# A minibinder for the tryptophan loop and neighboring helices of a sugar-phosphate isomerase

A tryptophan in a loop was the most distinctive residue of this site on the target, an RpiB/LacA/LacB family sugar-phosphate isomerase from a Spirochaetota bacterium. The structures and binding effects described here may look reasonable, but all were computed and none was measured.

Target sequence: MKVIIGADFAGFDLKEDVKSHLEEKGVNLTDIGMYNLKDDIPYYEVAAIAAKKIQAGEAEKGILFCGTGMGVSIVANKFKGIYASVVESEFTGERCKIINNSNILTMGGWIVSAHRAKKICDLWLEASFAKGVKELEEVSDFLKSAFSEIEKIEDMTMK

Starting design, a 94-residue minibinder: MKIKKLGEYEFEIEFDDGSTAIVNGKPLNPILSKGLRASLSVDTEDPKEVLDAILEIAKENDFKNVLVDVYFPSGNVLIIKMHDGELYFELEEA

Structure prediction before any mutation:
């Protein structure tokens, strides 16, 4: 599984902490920048690069950071086939995959501590759509149907 | 406890038990407010003294934003958050 990681200046330090953690766990990461604090890659460019690489099949998932996490999520969601979720907790980090099949996870470097972010990423990467939690598995047909409705909305609104 | 400033975002804390810890921090500056982002390991088991030390650092340096993880020998983690002067913290037990 190939995973993209990226951040703007406000998410850079958190990205580096999470990157180191995930590399130690053997995750196949591609860092799309910022690469150091002398770079100037704004959140909307980071998010667009990640989304395009996932659309092209160069990676399966992305983990993006900015100040609040919201900007990278907003931009990523402008791209067809991208389902980004901004999260601040282990609960939402895990469940955005199980419930919503998110393929991009976003967090804010102003908001989420390094310790919390590492745990969030571990749970999200291990999660599977409509699986792993008994109560959610019992409604898996609904979760899959709801995701199909999201795809229909996407087809109506995006080219 | 005693706090020695080593730089704009760097501090040494001496706890009442004589142990020391280094805060090697980074700026956490959403827009116009100053802040501190750091992770540190301590040898003390007293989370209140650690919290008090971080809050004193924030007060003395006018940090209105804080994101600090503190790792205890027990494996417990104290997560300290301050957003625009409003404090939130959690002690995660091992």
């Amino acid at each position: 599984m190939k995973v993209i990681i990226g951040a703007d200046f406000a998410g850079f330090d958190l990205k580096e902490d999470v990157k180191s953690h995930l590399e130690e766990k053997g995750v196949n990461l591609t860092d799309i920048g910022m690469y150091n604090l002398k770079d100037d890659i704004p959140y909307y460019e980071v998010a667009a690069i990640a989304a395009k690489k996932i659309q092209a099949g160069e990676a399966e998932k992305g983990i993006l950071f900015c100040g609040t996490g919201m900007g990278v999520s907003i931009v990523a969601n402008k791209f067809k086939g991208i389902y980004a979720s901004v999260v601040e907790s282990e609960f939402t980090g895990e469940r955005c995959k199980i419930i919503n099949n998110s393929n991009i996870l976003t967090m804010g470097g102003w908001i989420v501590s390094a310790h919390r972010a590492k745990k969030i990423c571990d749970l999200w990467l291990e999660a599977s759509f409509a699986k792993g939690v008994k109560e959610l598995e019992e409604v898996s047909d609904f979760l899959k149907s709801a995701f199909s409705e999201i795809e229909k909305i996407e087809d109506m609104t995006m080219k | 406890m005693k706090i020695k400033k080593l730089g704009e975002y760097e501090f040494e804390i001496e706890f009442d038990d004589g142990s020391t810890a280094i805060v090697n921090g980074k700026p956490l500056n959403p827009i116009l407010s100053k802040g501190l982002r750091a992770s540190l390991s301590v040898d003390t088991e007293d989370p209140k003294e650690v919290l008090d030390a971080i809050l004193e650092i924030a007060k003395e340096n006018d940090f209105k934003n804080v994101l600090v993880d503190v790792y205890f020998p027990s494996g417990n983690v104290l997560i300290i958050k301050m957003h625009d002067g409003e404090l939130y913290f959690e002690l995660e037990e091992a």

The binder met the target mainly through its strands. Its L28, P30, L67, K81 and H83 lay against the target loop carrying W110 and I111. Binder D69, Y71, V77 and I79 gathered around target H115, while binder E90 and E92 faced R116 and K119 on the same basic helix. Binder K26 and R37 reached an acidic target helix bearing D13, L14 and D17.

## The basic helix and the tryptophan

The first mutant, P30V/E92D, ranked higher than the starting design and became the running best. Valine rested against target W110, as proline had. The shorter D92 kept the hydrogen bond to target H115 and the salt bridge to K119, but lost the bridge to R116 and sat near the target's own E90, a like charge. Elsewhere, binder L67 gained contact with target V112, and binder Y71 lost its hydrogen bond to H115. These mixed changes did not explain the gain, and neither substitution could be credited alone.

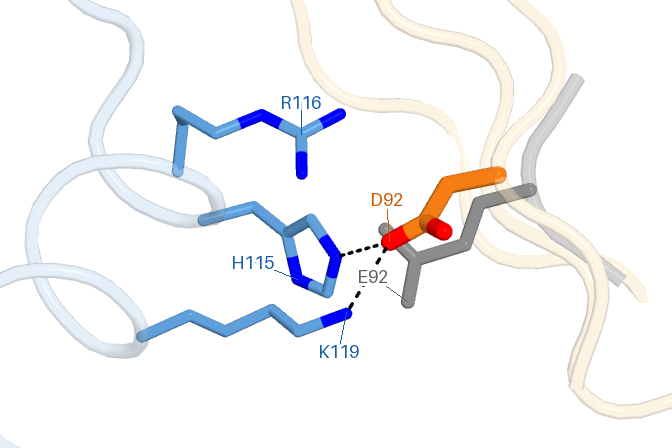
E92D is shown with the old side chain in gray, the new one in orange, and target H115, R116 and K119 in blue. These views use one predicted model apiece and draw its polar contacts as dashes; the text counts only contacts that most of the models share.

V30I left the ranking about where it was, so valine stayed. Both side chains lay against target W110 from a binder loop, and the extra methyl group apparently added nothing useful.

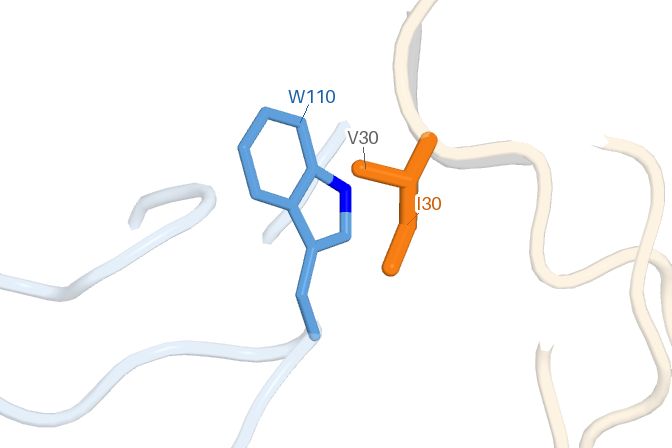
V30I is shown beside target W110.

For Y71D/E90D/D92M, the predicted effect was negative. Binder Y71 had only grazed target H115, and D71 made no consistent contact. Binder D90 preserved the salt bridge to target R116, while binder I79 shifted from H115 to R116. M92 lay against H115 and K119 without the aspartate's hydrogen bond or salt bridge. Losing those polar contacts may have outweighed the relief from like charge, although the other substitutions could have contributed.

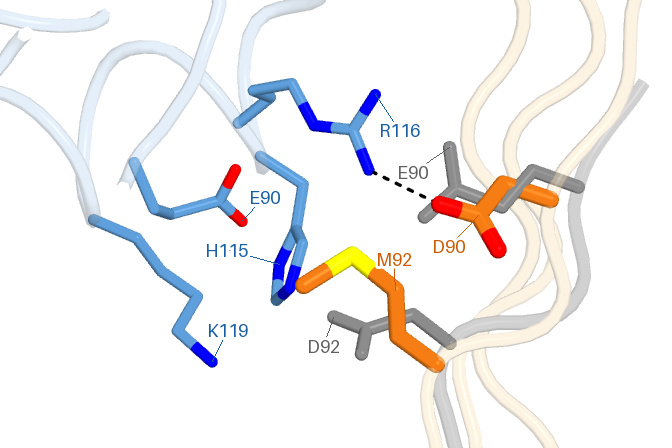
Binder substitutions D92M and E90D are shown with target E90, H115, R116 and K119.

## The acidic helix

R37Y was predicted to strengthen binding and was carried forward. In the running best, this strand arginine had leaned on target D13 and formed a salt bridge with D17. Tyrosine kept the D13 contact and gave D17 a hydrogen bond instead. Its rigid ring may have fitted the helix surface better than a flexible charged chain, while still offering the carboxylate a partner.

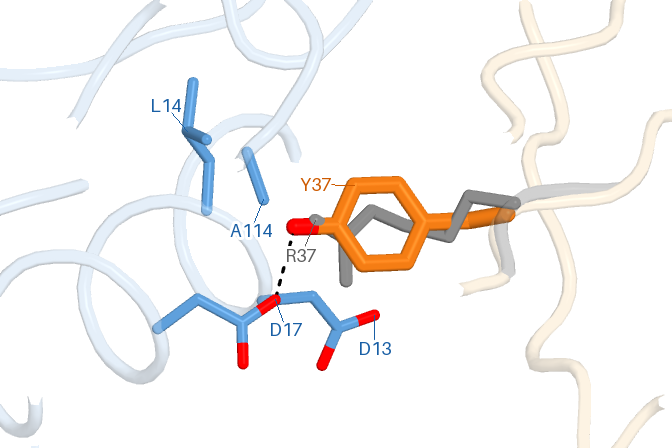
R37Y is shown against target D13, L14, D17 and A114.

Returning to a positive charge with Y37K ranked lower, and tyrosine was retained. Lysine behaved much as arginine had, touching target D13 and pairing with the charge of D17. Both basic residues thus trailed tyrosine, suggesting that a salt bridge here was worth less than a ring with a hydrogen bond donor.

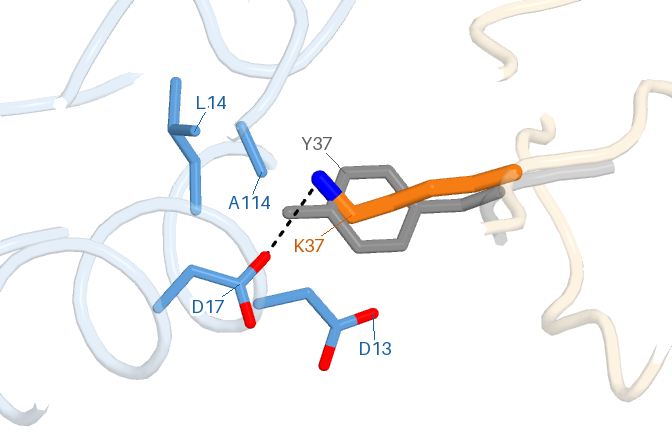
Y37K is shown with target D13, L14, D17 and A114.

## The loop backbone and the flanking helices

K81M was predicted to destabilize the complex greatly. From its binder strand, lysine had donated a hydrogen bond to the backbone of target I111, whereas methionine scarcely reached that residue. Methionine is similar in size but has no side-chain donor, so the lost bond was the likely cause.

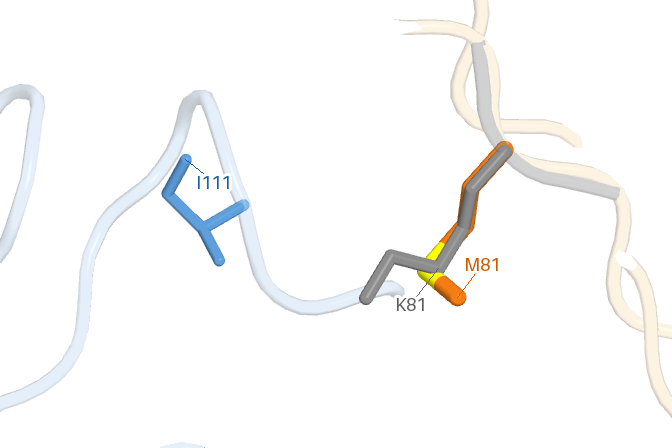
K81M is shown next to target I111.

V30Y/Y37E/L40I ranked far below the running best. Binder Y30 still lay on target W110, and position 40 had no lasting target contact with either side chain. E37 gave up the tyrosine's packing and hydrogen bond and put a negative charge near target D13 and D17. Repulsion was the obvious suspect, though this mutant alone could not establish it.

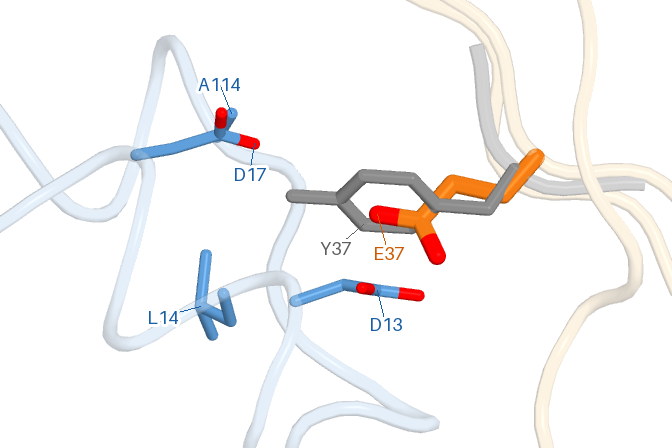
Y37E, from the triple mutant, is shown with target D13, L14, D17 and A114.

On its own, Y37E also had a strongly negative predicted effect. Glutamate again faced target D13 and D17 in place of the tyrosine contacts, and binder L67 lost touch with target V112. This substitution was therefore sufficient for a large loss, probably through repulsion and lost packing together. The effects of V30Y and L40I remained unknown.

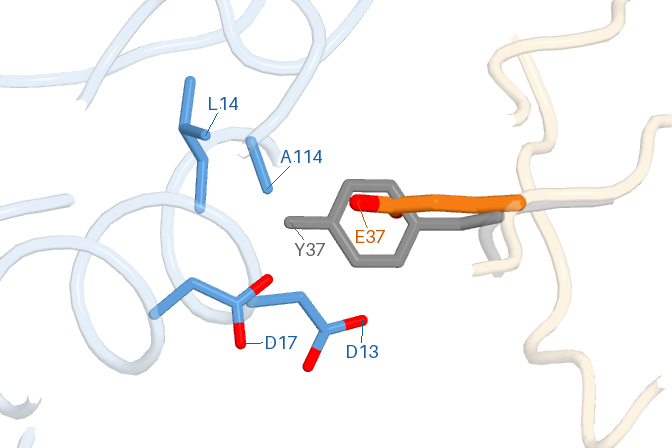
The single substitution Y37E is shown with target D13, L14, D17 and A114.

Y37A/D92N was predicted to impair binding severely. Alanine kept no regular contact with the acidic helix. In the running best, D92 had bonded to target H115 and bridged to both R116 and K119, but neutral asparagine only brushed them. Binder Y71 regained its hydrogen bond and packing with H115, while L67 lost target V112. With contacts to both helices removed at once, the cost could not be divided between the substitutions.

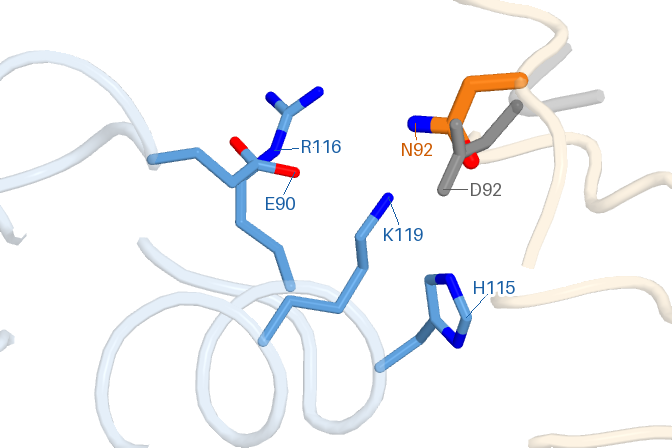
D92N is shown among target E90, H115, R116 and K119.

## Around the tryptophan loop

H83E ranked much lower. In the running best, this strand histidine had formed a hydrogen bond to the backbone of target W110 and rested against I111. Glutamate lost the bond and most of the packing. A carboxylate cannot donate to a backbone carbonyl and is a poor neighbor for isoleucine, which plausibly accounted for the drop.

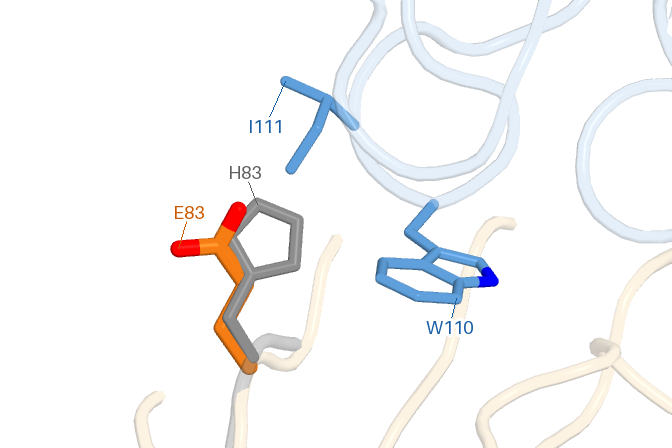
H83E is shown beside target W110 and I111.

The predicted effect of I31N/L87P was roughly neutral, and the pair was not kept. In the binder loop, N31 made glancing contact with target W110, where isoleucine had made no steady contact. Strand position 87 stayed out of the interface. Proline often disrupts strands, so this result was little assurance about folding.

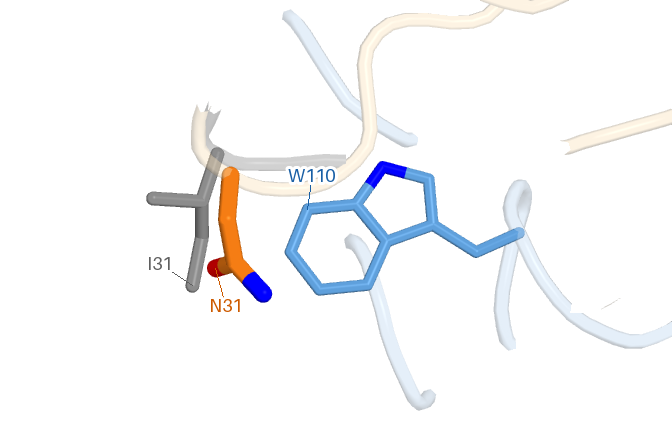
I31N is shown near target W110.

I31N/L32G/H83W was predicted to improve binding, and all three substitutions entered the running best. W83 kept the histidine's hydrogen bond to the target W110 backbone and its packing against I111. Binder N31 again just skimmed W110, and neither leucine nor glycine at 32 engaged the target. The larger ring may have covered I111 better while preserving an NH donor, but glycine could also have altered the binder loop, and no mutant separated these possibilities.

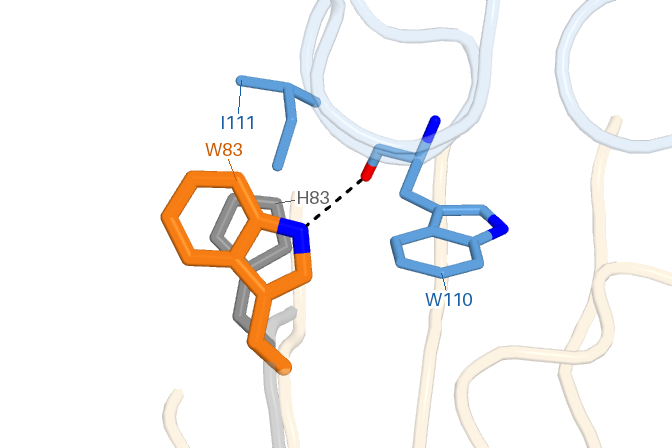
H83W is shown with target W110 and I111.

## Where the loop meets the basic helix

N29M/D69H/I79S ranked far lower. The mutant could not be placed reliably on the target, so its contacts were unknown. Previously, binder N29 had bonded through its backbone to target W110, and I79 had lain against H115 and R116. Binder D69 had hydrogen bonded to target S113 and the backbone of A114 and H115. Aspartate suits the exposed NH groups at the start of a helix, making D69H a plausible but unproven cause.

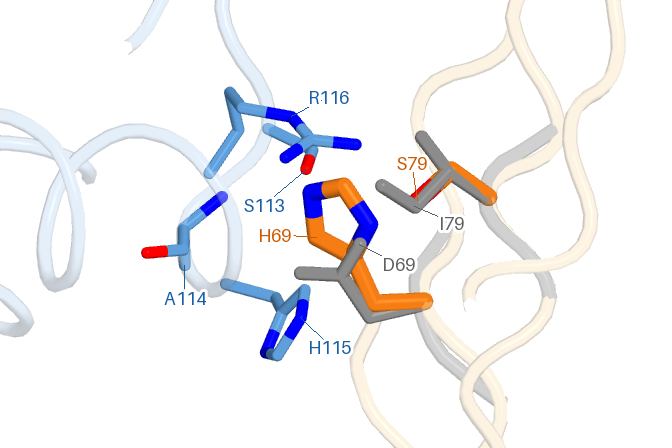
D69H and I79S are shown with target S113, A114, H115 and R116, with the mutant laid onto the earlier design's pose.

L67R was predicted to weaken binding sharply. The strand leucine had nestled against target W110, I111 and V112. Arginine still touched W110 and I111 and added a hydrogen bond to the W110 backbone, but lost V112. Binder L28 and N29 also lost their contacts with W110, and K26 its packing against target D13. The long, charged side chain seemed to disturb the surrounding fit by more than its new bond could repay.

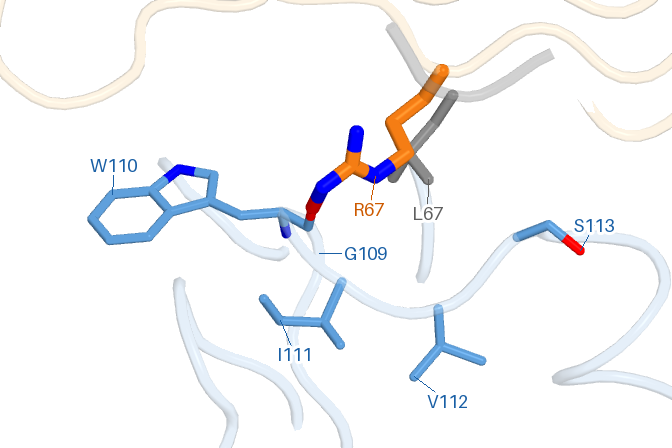
L67R is shown along target G109, W110, I111, V112 and S113.

With Y71F, the ranking was essentially unchanged, and tyrosine stayed. Either ring made only marginal contact with target H115, so the hydroxyl appeared dispensable in this background.

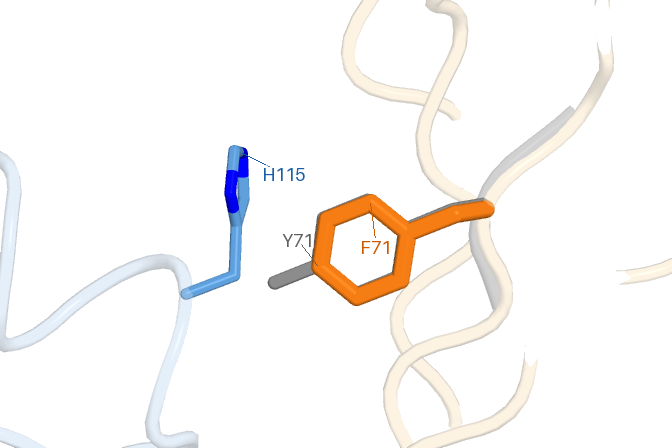
Y71F is shown beside target H115.

## The charged flanks and the binder loop

A large negative effect was predicted for K26Q/N29A/D92S. Q26 still lay against target D13 but lacked the lysine's salt bridge. A29 kept the hydrogen bond to target W110, which used the binder's backbone. S92 hardly met target H115, R116 and K119, forfeiting the aspartate's hydrogen bond and salt bridges. Lost charge pairing was the likeliest explanation, though each helix's share was unresolved.

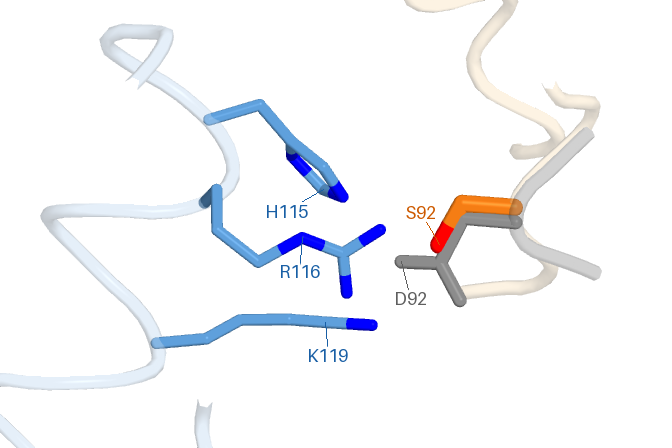
D92S is shown with target H115, R116 and K119.

V30H ranked about level with the running best and was not adopted. Histidine sat against target W110 as valine had, although the backbone hydrogen bond from binder N29 to W110 disappeared. Together with V30I, this suggested that the position tolerated different shapes and polarities.

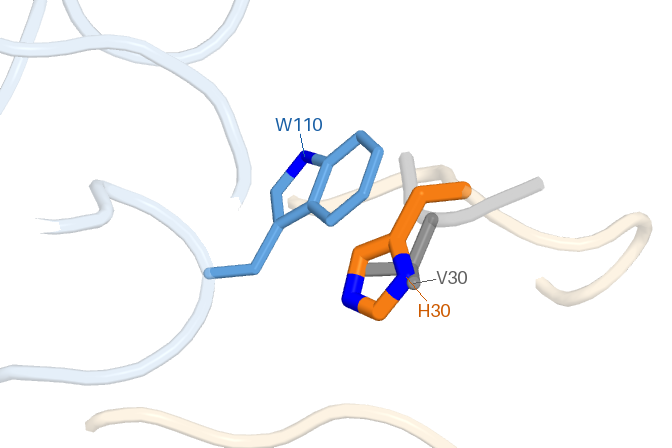
V30H is shown against target W110.

## The whole interface

The best design overall carried P30V/I31N/L32G/R37Y/H83W/E92D. It ranked far higher than the start, and its interface was predicted with confidence.

Final sequence: MKIKKLGEYEFEIEFDDGSTAIVNGKPLNVNGSKGLYASLSVDTEDPKEVLDAILEIAKENDFKNVLVDVYFPSGNVLIIKMWDGELYFELDEA

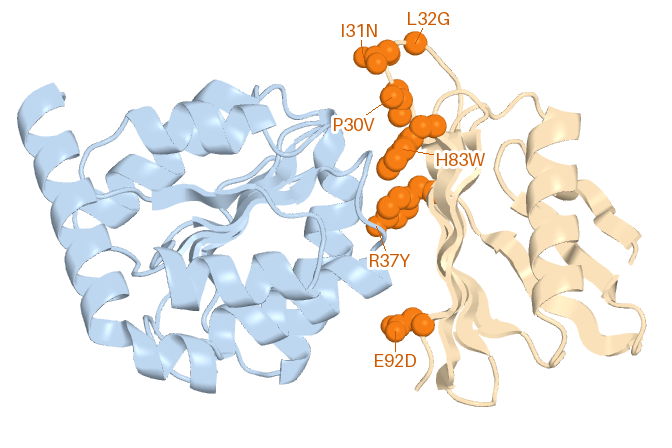
The final complex is shown with the target in pale blue, the binder in pale orange, and side chains that differ from the start as orange spheres.

At the target's W110 loop, the predictions favored nonpolar packing combined with hydrogen bonds to the backbone. Binder L67 supplied packing, alongside L28 and the more tolerant position 30. Lysine at 81 and a ring with an NH donor at 83, tryptophan in the best design, supplied side-chain hydrogen bonds. At the acidic helix, the predictions preferred tyrosine at binder position 37 to either basic residue, with K26 pairing with target D13 nearby.

At the basic helix, the favored designs placed binder D69 at the helix start, V77 and I79 against target H115, and carboxylates at binder positions 90 and 92 facing target R116 and K119. Support for these residues and for K26 was less direct, since none was changed alone.

The clearest things to avoid, according to the predictions, were a negative charge at binder position 37 or 83, a long charged side chain at 67, and loss of the hydrogen bond donor at 81. Every mutant that removed the carboxylate at 92 also ranked lower, making an acidic side chain the safer choice there.